A phenylalanine on a helix near the N-terminus stood out at this site, an aromatic ring with aspartates on either side. The target was a putative addiction module antidote protein from Burkholderiales, and the binder was an antibody Fv.

Target: MAEMFAQDSAFAADYLNDLLQDGDPADLMVALRQIAKARGGVPALAEKAHLNATQLYRTLSPSGNPELRSLTAILAAMGLRLAVQPMPVTA

Starting Fv: VH: QVQLVQSGAEVKKPGSSVKVSCKASGYKNRNTYPHWVRQAPGQGLEWMGWILQDTSVVQYNEKFKGRVTITADKSTSTAYMELSSLRSEDTAVYYCARGTRILKYWGQGTTVTVSS VL: DIQMTQSPSSLSASVGDRVTITCKASQNKEPKYAWYQQKPGKAPKSLISSTRTLRSGVPSRFSGSGSGTDFTLTISSLQPEDFATYFCQQAEDHERTFGQGTKVEIK

Here is the predicted structure of the unmutated complex.
């Protein structure tokens, strides 16, 4: 898994979007931690996002629930952005 | 709405190779990646490996290291699995599947029989 | 890396019974689990992702639960169409290893 996140930048986005669409959204923070570990680690991400490293590690846990601004900063530090799509009409 | 269609059944001799194809069709499925899974008669599912088709990054099950090659042709939406140095215990149904986190779409399976 | 031990290997139950299938990972690396159903002569079908999230179209009598290394699939009231083999899979952390399978037979 880590090699896939490190070597294919589009795969990380697809993974997160699939999780949000067909998985458990509560796992989003843990998924971001795994991507961070594959790409330079949580301390490097914290520096780039202008966040405390210890607090970022806690934020990237199953119980993490960052404010929208913090989530956007974390994603931007990973080279990612939020986007909205229409909800599928199928059940 | 992805449909996966695999190549037909094959009968092979020990020591030879087999290459199974899997063509994806259906509406725009950019978010899924090819996997190969096999199932010997009366046995469970055995994951063989997968490929990120845009970058050709692959991951293989260590059991098949050195014998399996997974490739993809993104222009035709077709994935391939080649297994070399075939043995009788390689007799199985070989499935292609597509997903990102889980195996959402499955092909019909390709029966490969290895006999002398 | 992580081995998936699924139990029981088979079971027989009556229509209406509650059926529980367990899957145990050899290590706790915070994996997430998928569950698949396979009927004879057919390709597997995904039932559950992320340990407990039902796929669209899966009947609500199916549920998943668990944490750490111990995970379960439960069928709250077994139906005749639930005769199948069920597989767990570690899907989100390492090699996508399947459990050995559990064959559910209707009495």
């Amino acid at each position: 898994m880590a090699e896939m996140f490190a070597q294919d930048s589009a795969f990380a986005a697809d993974y997160l979007n699939d999780l949000l669409q067909d998985g458990d959204p509560a796992d989003l923070m843990v998924a971001l931690r795994q991507i961070a570990k594959a790409r330079g680690g949580v301390p490097a991400l914290a520096e780039k996002a202008h966040l405390n490293a210890t607090q970022l590690y806690r934020t990237l846990s199953p119980s993490g629930n960052p404010e929208l601004r913090s989530l956007t900063a974390i994603l931007a530090a990973m080279g990612l952005r939020l986007a909205v799509q229409p909800m599928p009409v199928t059940a | 709405q992805v449909q996966l269609v695999q190549s037909g059944a094959e009968v092979k001799k020990p020591g030879s190779s087999v290459k199974v194809s899997c063509k994806a069709s259906g509406y725009k499925n950019r978010n899924t990646y090819p996997h190969w899974v096999r199932q010997a008669p009366g046995q469970g599912l055995e994951w063989m490996g997968w490929i990120l088709q845009d970058t050709s990054v692959v991951q293989y099950n260590e059991k098949f290291k050195g014998r399996v090659t997974i490739t993809a042709d993104k222009s035709t939406s077709t994935a391939y699995m080649e297994l070399s140095s075939l043995r009788s215990e390689d007799t199985a149904v070989y499935y292609c599947a597509r997903g990102t986190r889980i195996l959402k779409y499955w092909g019909q399976g390709t029966t490969v029989t290895v006999s002398s | 890396d992580i081995q998936m031990t699924q139990s029981p290997s088979s079971l027989s139950a009556s229509v209406g019974d509650r059926v529980t299938i367990t899957c145990k990972a050899s290590q706790n690396k915070e994996p997430k689990y998928a569950w698949y159903q396979q009927k004879p002569g057919k390709a597997p079908k995904s039932l559950i992702s992320s340990t407990r999230t039902l796929r669209s179209g899966v009947p609500s009598r199916f549920s998943g639960s668990g944490s750490g290394t111990d995970f379960t699939l439960t069928i709250s009231s077994l139906q005749p169409e639930d005769f199948a083999t069920y597989f767990c899979q570690q899907a989100e952390d390492h090699e996508r290893t399947f459990g050995q399978g559990t064959k559910v037979e209707i009495k």

All structures and binding outcomes here came from computation, not measurement. H: and L: mark the antibody's heavy and light chains, numbered sequentially, and unprefixed residues belong to the target.

That phenylalanine, F11, initially lay against H:Y33, H:W50, H:L52 and H:T100, while antibody lysines and an arginine paired with D18, D22 and D27. The starting Fv served as the first lead.

## Mutant 1

H:V58→I and H:R101→M sent computed binding sharply down. In CDR-H3, H:R101 had rested on Y15 and L19 and formed a salt bridge with D18, which methionine cannot do. H:V58 had only grazed M4. No reliable pose emerged, leaving the cause uncertain.

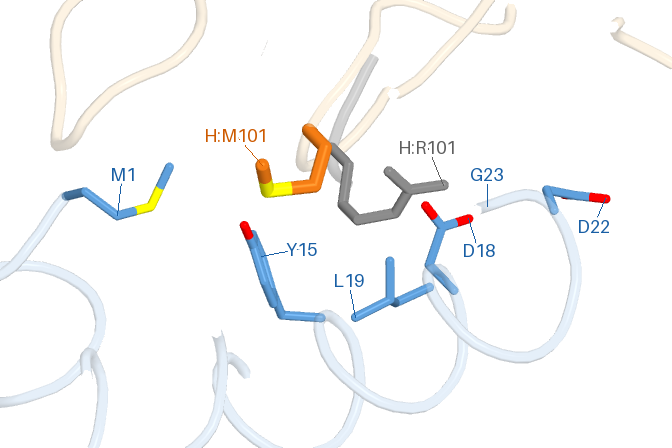
H:R101→M overlaid on the earlier pose near Y15, D18 and L19, with the old side chain gray, the new one orange and target residues blue. Dashes in these pictures mark polar contacts in a single prediction; the discussion ignores those that don't recur across predictions.

## Mutant 2

With H:R101→Y and L:D93→W, computed binding went up. The tyrosine kept the contacts with Y15, D18 and L19, trading the salt bridge for hydrogen bonds to D22. In CDR-L3, an aspartate without a steady partner became a tryptophan lying against F5, A6, F11, Y15 and I35. The pose shifted, moving H:W50 and H:L52 from M4 to F5.

Covering that hydrophobic patch plausibly helped, though neither mutation was tested alone. Both were carried forward.

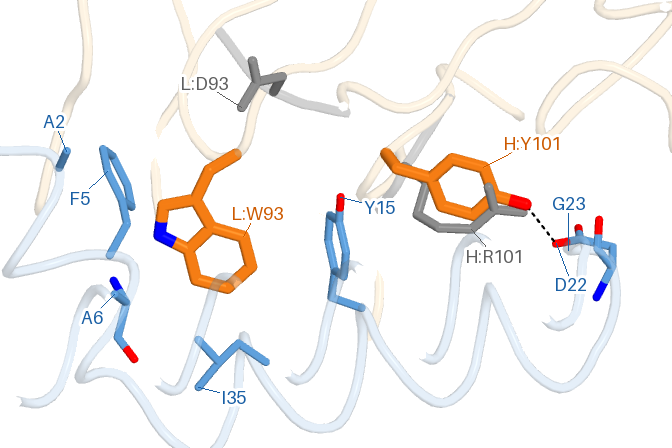
H:R101→Y and L:D93→W with F5, A6, Y15, D22 and I35.

## Mutant 3

Computed binding went down after H:L52→I and L:P31→G. In CDR-H2, isoleucine touched F5, D8 and F11 just as leucine had, while the glycine barely reached Q34. H:Y101 lost its bond to the D22 backbone, and L:E30 left V30. Replacing proline may have loosened CDR-L1, but the contacts gave no clear explanation.

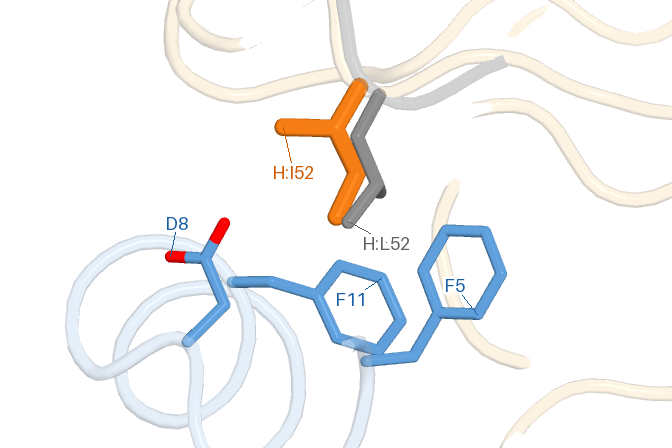
H:L52→I beside F5, D8 and F11.

## Mutant 4

H:Y33→N with H:T100→H brought a steep drop in computed binding, and no dependable pose. Both original residues had touched F11, with H:Y33 hydrogen-bonding to D14 and H:T100 to D18. Asparagine lacks the aromatic ring, and histidine may have been too bulky so close to the helix.

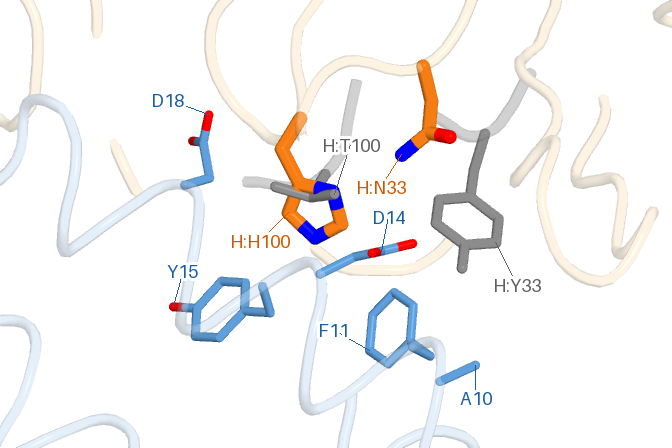
H:Y33→N and H:T100→H near F11, D14, Y15 and D18.

## Mutant 5

The pair H:L52→H and H:I102→W took computed binding far down. Histidine hydrogen-bonded to D8 but touched M4 instead of F5, and H:W50, H:V57 and H:Q59 also lost F5. The tryptophan only brushed D18, from a position previously without steady contact. A new polar bond apparently could not repay the lost hydrophobic packing.

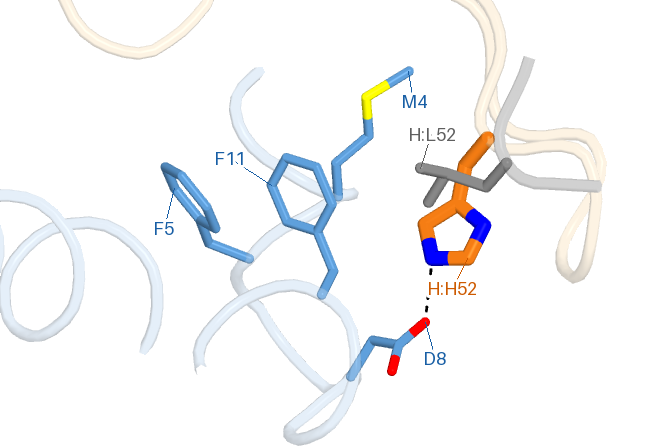
H:L52→H among M4, F5, D8 and F11.

## Mutant 6

After H:T55→R and L:H94→L, computed binding went down. Arginine turned a marginal contact with D8 into a salt bridge. The leucine, however, lay on Y15, whereas histidine had covered A2 and F5. H:W50 and H:L52 lost F5 too, which may have outweighed the added charge pair.

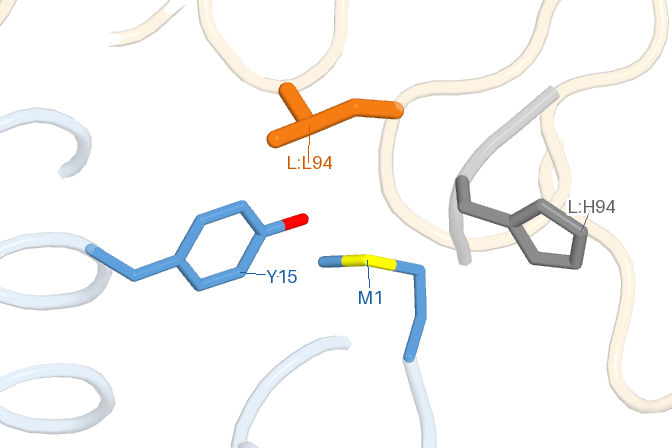
L:H94→L with M1 and Y15, the old binder overlaid on the new pose.

## Mutant 7

H:Y33→N and L:R52→S lowered computed binding greatly. No convincing pose remained to inspect. The mutations removed the ring that had met F11 and D14 and the CDR-L2 arginine that had paired with D24, and either loss could have mattered.

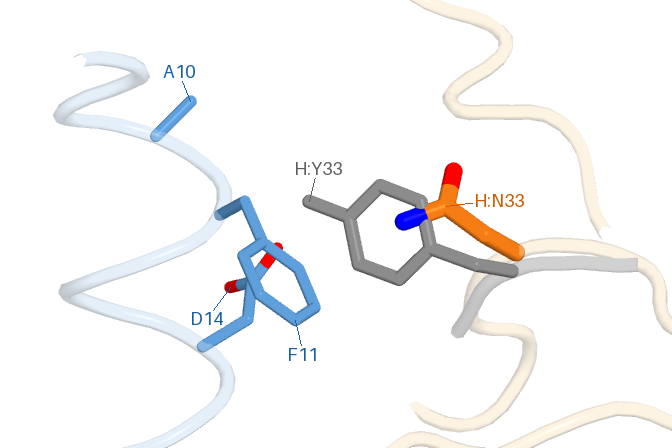
H:Y33→N overlaid on the earlier pose near A10, F11 and D14.

## Mutant 8

Computed binding went up with H:V57→I and H:V58→M. The larger isoleucine kept F5 and added M4, while methionine, like the valine before it, only skimmed M1 and F5. L:W93 gained A2, A31 and a hydrogen bond to Q34, as L:K29 and L:K32 lost their bonds to Q34.

Fuller hydrophobic coverage was a plausible reason, though the credit could not be divided. This mutant became the current lead.

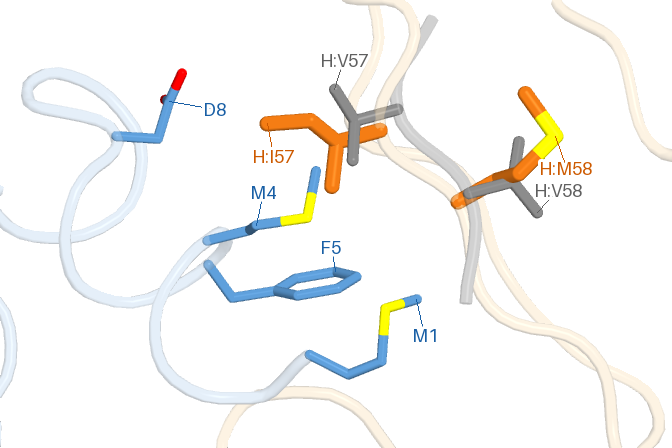
H:V57→I and H:V58→M beside M1, M4, F5 and D8.

## Mutant 9

H:N31→L and L:R55→Y drove computed binding far below that of the current lead, with no trustworthy pose. In CDR-H1, H:N31 had hydrogen-bonded to D14, and in CDR-L2, L:R55 had formed a salt bridge with D22. Leucine offers no side-chain donor and tyrosine no positive charge, so both probably suited these aspartates less well.

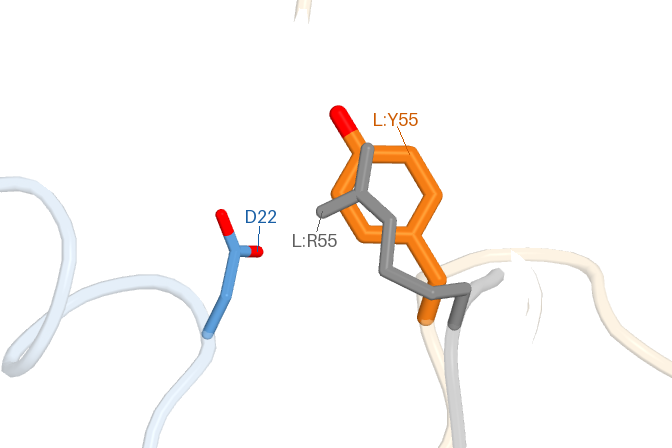
L:R55→Y next to D22.

## Mutant 10

A large fall in computed binding followed H:I57→P and L:R52→F. Neither new residue held a steady contact, so the packing on M4 and F5 and the salt bridge to D24 both disappeared. Proline may also have distorted CDR-H2. L:K32 gained a salt bridge with D27, evidently too little to compensate.

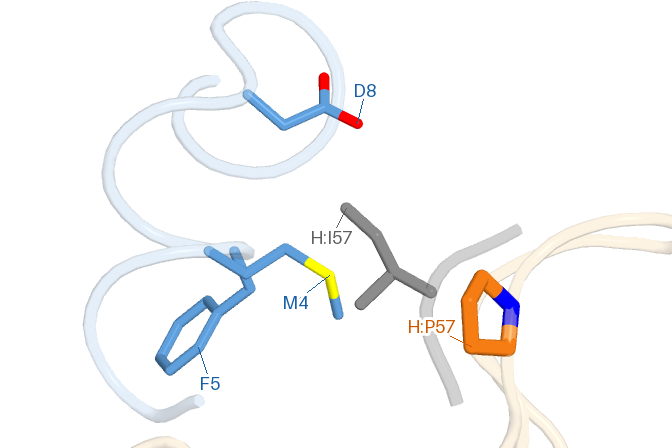
H:I57→P near M4, F5 and D8.

## Mutant 11

H:Y33→F and L:E30→D looked conservative, yet computed binding went down heavily. Without the hydroxyl, the ring lost its bond to D14 and moved from F11 toward Y15 and D18 in a shifted pose. The shorter aspartate paired with R33 and K37 but gave up V30 and the backbone bond to Q34. Keeping the ring and the charge was seemingly not enough.

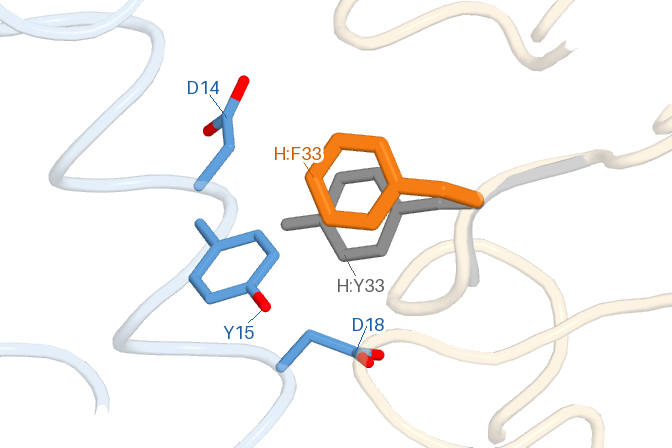
H:Y33→F with D14, Y15 and D18, the old binder overlaid on the new pose.

## Mutant 12

With H:Y101→R and L:R52→S, computed binding dropped a long way. Arginine recovered the D18 salt bridge but lacked tyrosine's bond to the D22 backbone, and serine left D24 without that partner. The pose shifted, pulling H:W50, H:L52 and H:I57 off F5. This fitted a preference for tyrosine at H:101, though the second mutation prevented a clean comparison.

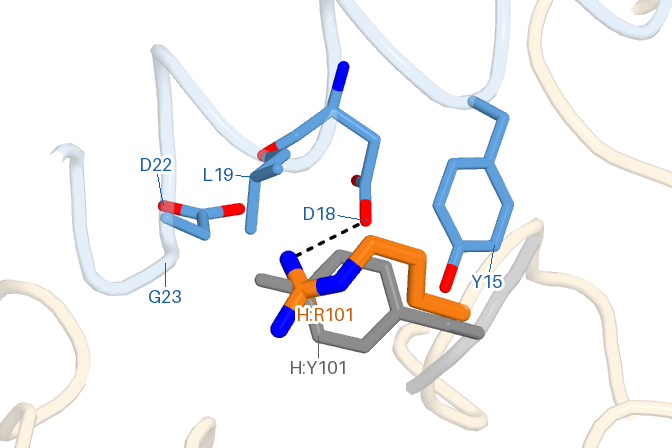
H:Y101→R beside Y15, D18, L19 and D22.

## Mutant 13

L:E30→N and L:H94→R sent computed binding steeply down. Neutral asparagine stayed on V30 but lost the R33 salt bridge and the backbone bond to Q34. Where histidine had lain against M1, A2 and F5, arginine barely reached M1, perhaps because its charge suited that nonpolar surface poorly.

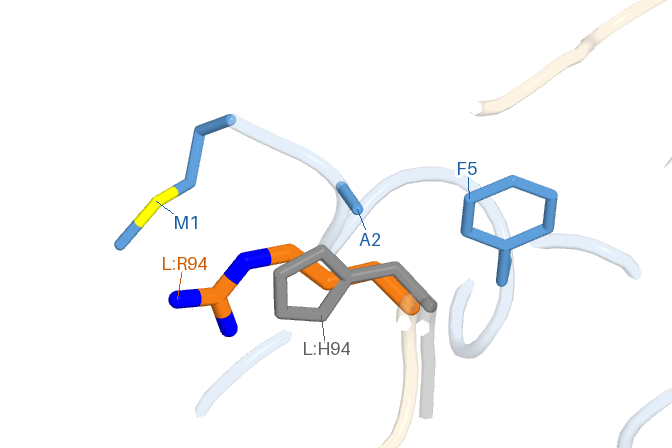
L:H94→R near M1, A2 and F5.

## Mutant 14

Computed binding went far down for H:Y33→F with L:S49→K, and the model found no credible pose. The hydroxyl that had bonded to D14 was again missing. L:S49, a framework residue, had hydrogen-bonded to the D22 backbone, and lysine may have been too long there despite its complementary charge.

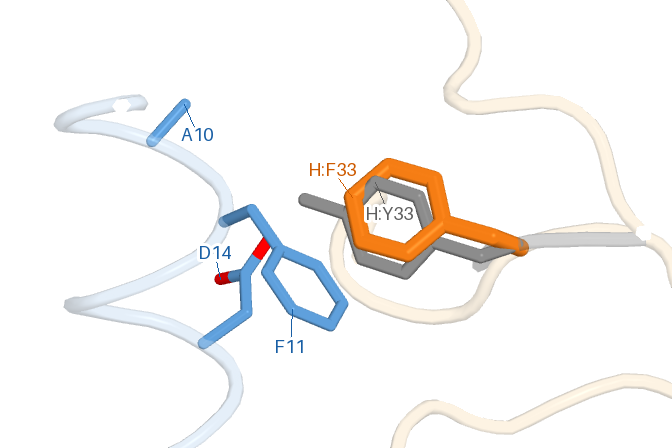
H:Y33→F overlaid on the earlier pose near A10, F11 and D14.

## Mutant 15

L:W93→N and L:H94→L cut computed binding severely. Tryptophan had spanned the patch from A2 and F5 to A31 and I35, whereas the small, polar asparagine touched only M1. Leucine moved onto M4, F11 and Y15 but left A2 and F5, and H:W50 and H:L52 also lost F5. It apparently could not stand in for the broad indole ring.

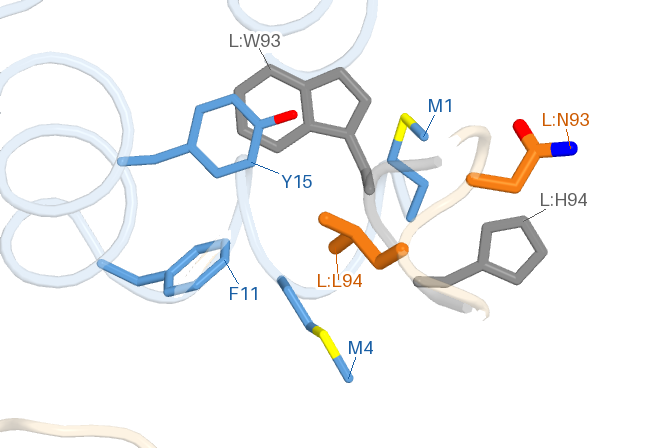
L:W93→N and L:H94→L with M1, M4, F11 and Y15, the old binder overlaid on the new pose.

## Mutant 16

After H:T100→R and L:E30→V, computed binding went down sharply, with no reliable pose. Threonine had fitted against F11, D14, Y15 and D18, where arginine, like histidine earlier, may have lacked room. Valine could not replace glutamate's salt bridge to R33.

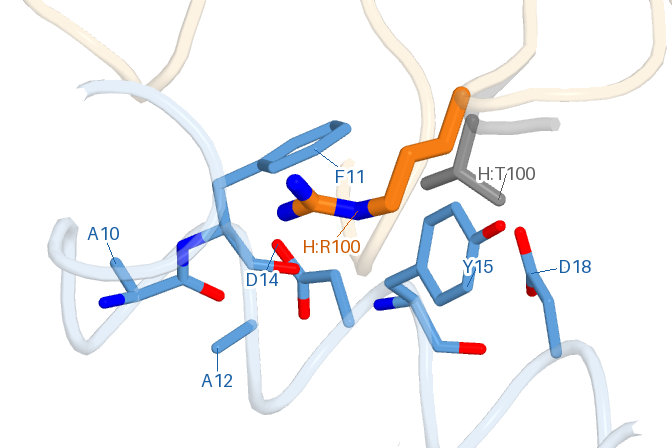
H:T100→R overlaid on the earlier pose near F11, D14, Y15 and D18.

## What the target wanted

Mutant 8 was the best design overall, carrying H:V57→I, H:V58→M, H:R101→Y and L:D93→W. Its computed binding was above that of the starting Fv, and its interface was predicted with moderate confidence.

Final Fv: VH: QVQLVQSGAEVKKPGSSVKVSCKASGYKNRNTYPHWVRQAPGQGLEWMGWILQDTSIMQYNEKFKGRVTITADKSTSTAYMELSSLRSEDTAVYYCARGTYILKYWGQGTTVTVSS VL: DIQMTQSPSSLSASVGDRVTITCKASQNKEPKYAWYQQKPGKAPKSLISSTRTLRSGVPSRFSGSGSGTDFTLTISSLQPEDFATYFCQQAEWHERTFGQGTKVEIK

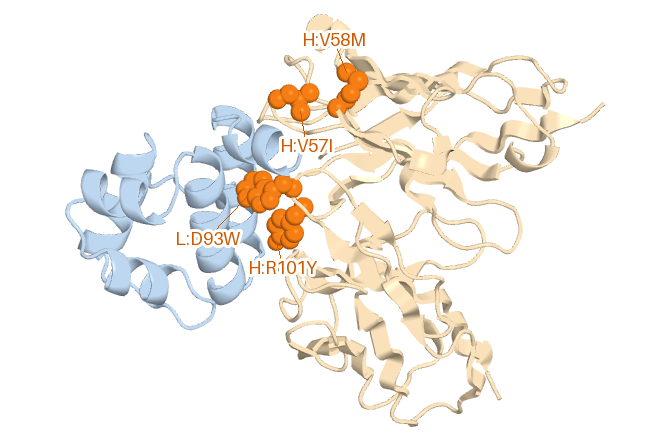
The whole final complex, with the target pale blue, the binder pale orange and side chains that differ from the start as orange spheres.

Every mutant changed two positions, so preferences at single positions remained inferences. The predictions favored broad hydrophobic coverage of F5, F11 and Y15: tryptophan at L:93, with H:W50, H:L52, H:I57 and L:H94 gathered around F5. Along the helix they favored tyrosines at H:33 and H:101, which combined packing with hydrogen bonds to D14 and D22, and a compact threonine at H:100.

Around that core, the favored design kept a hydrogen-bond donor at H:31 for D14, small serines at L:49 and L:50 for the D22–D24 loop, and glutamate at L:30 for R33. Positive charges at H:104, L:55 and L:52 met D18, D22 and D24.

The predictions argued against stripping these polar partners, crowding H:100 or L:49, shrinking L:93, or gaining a bond to D8 at the expense of packing on F5.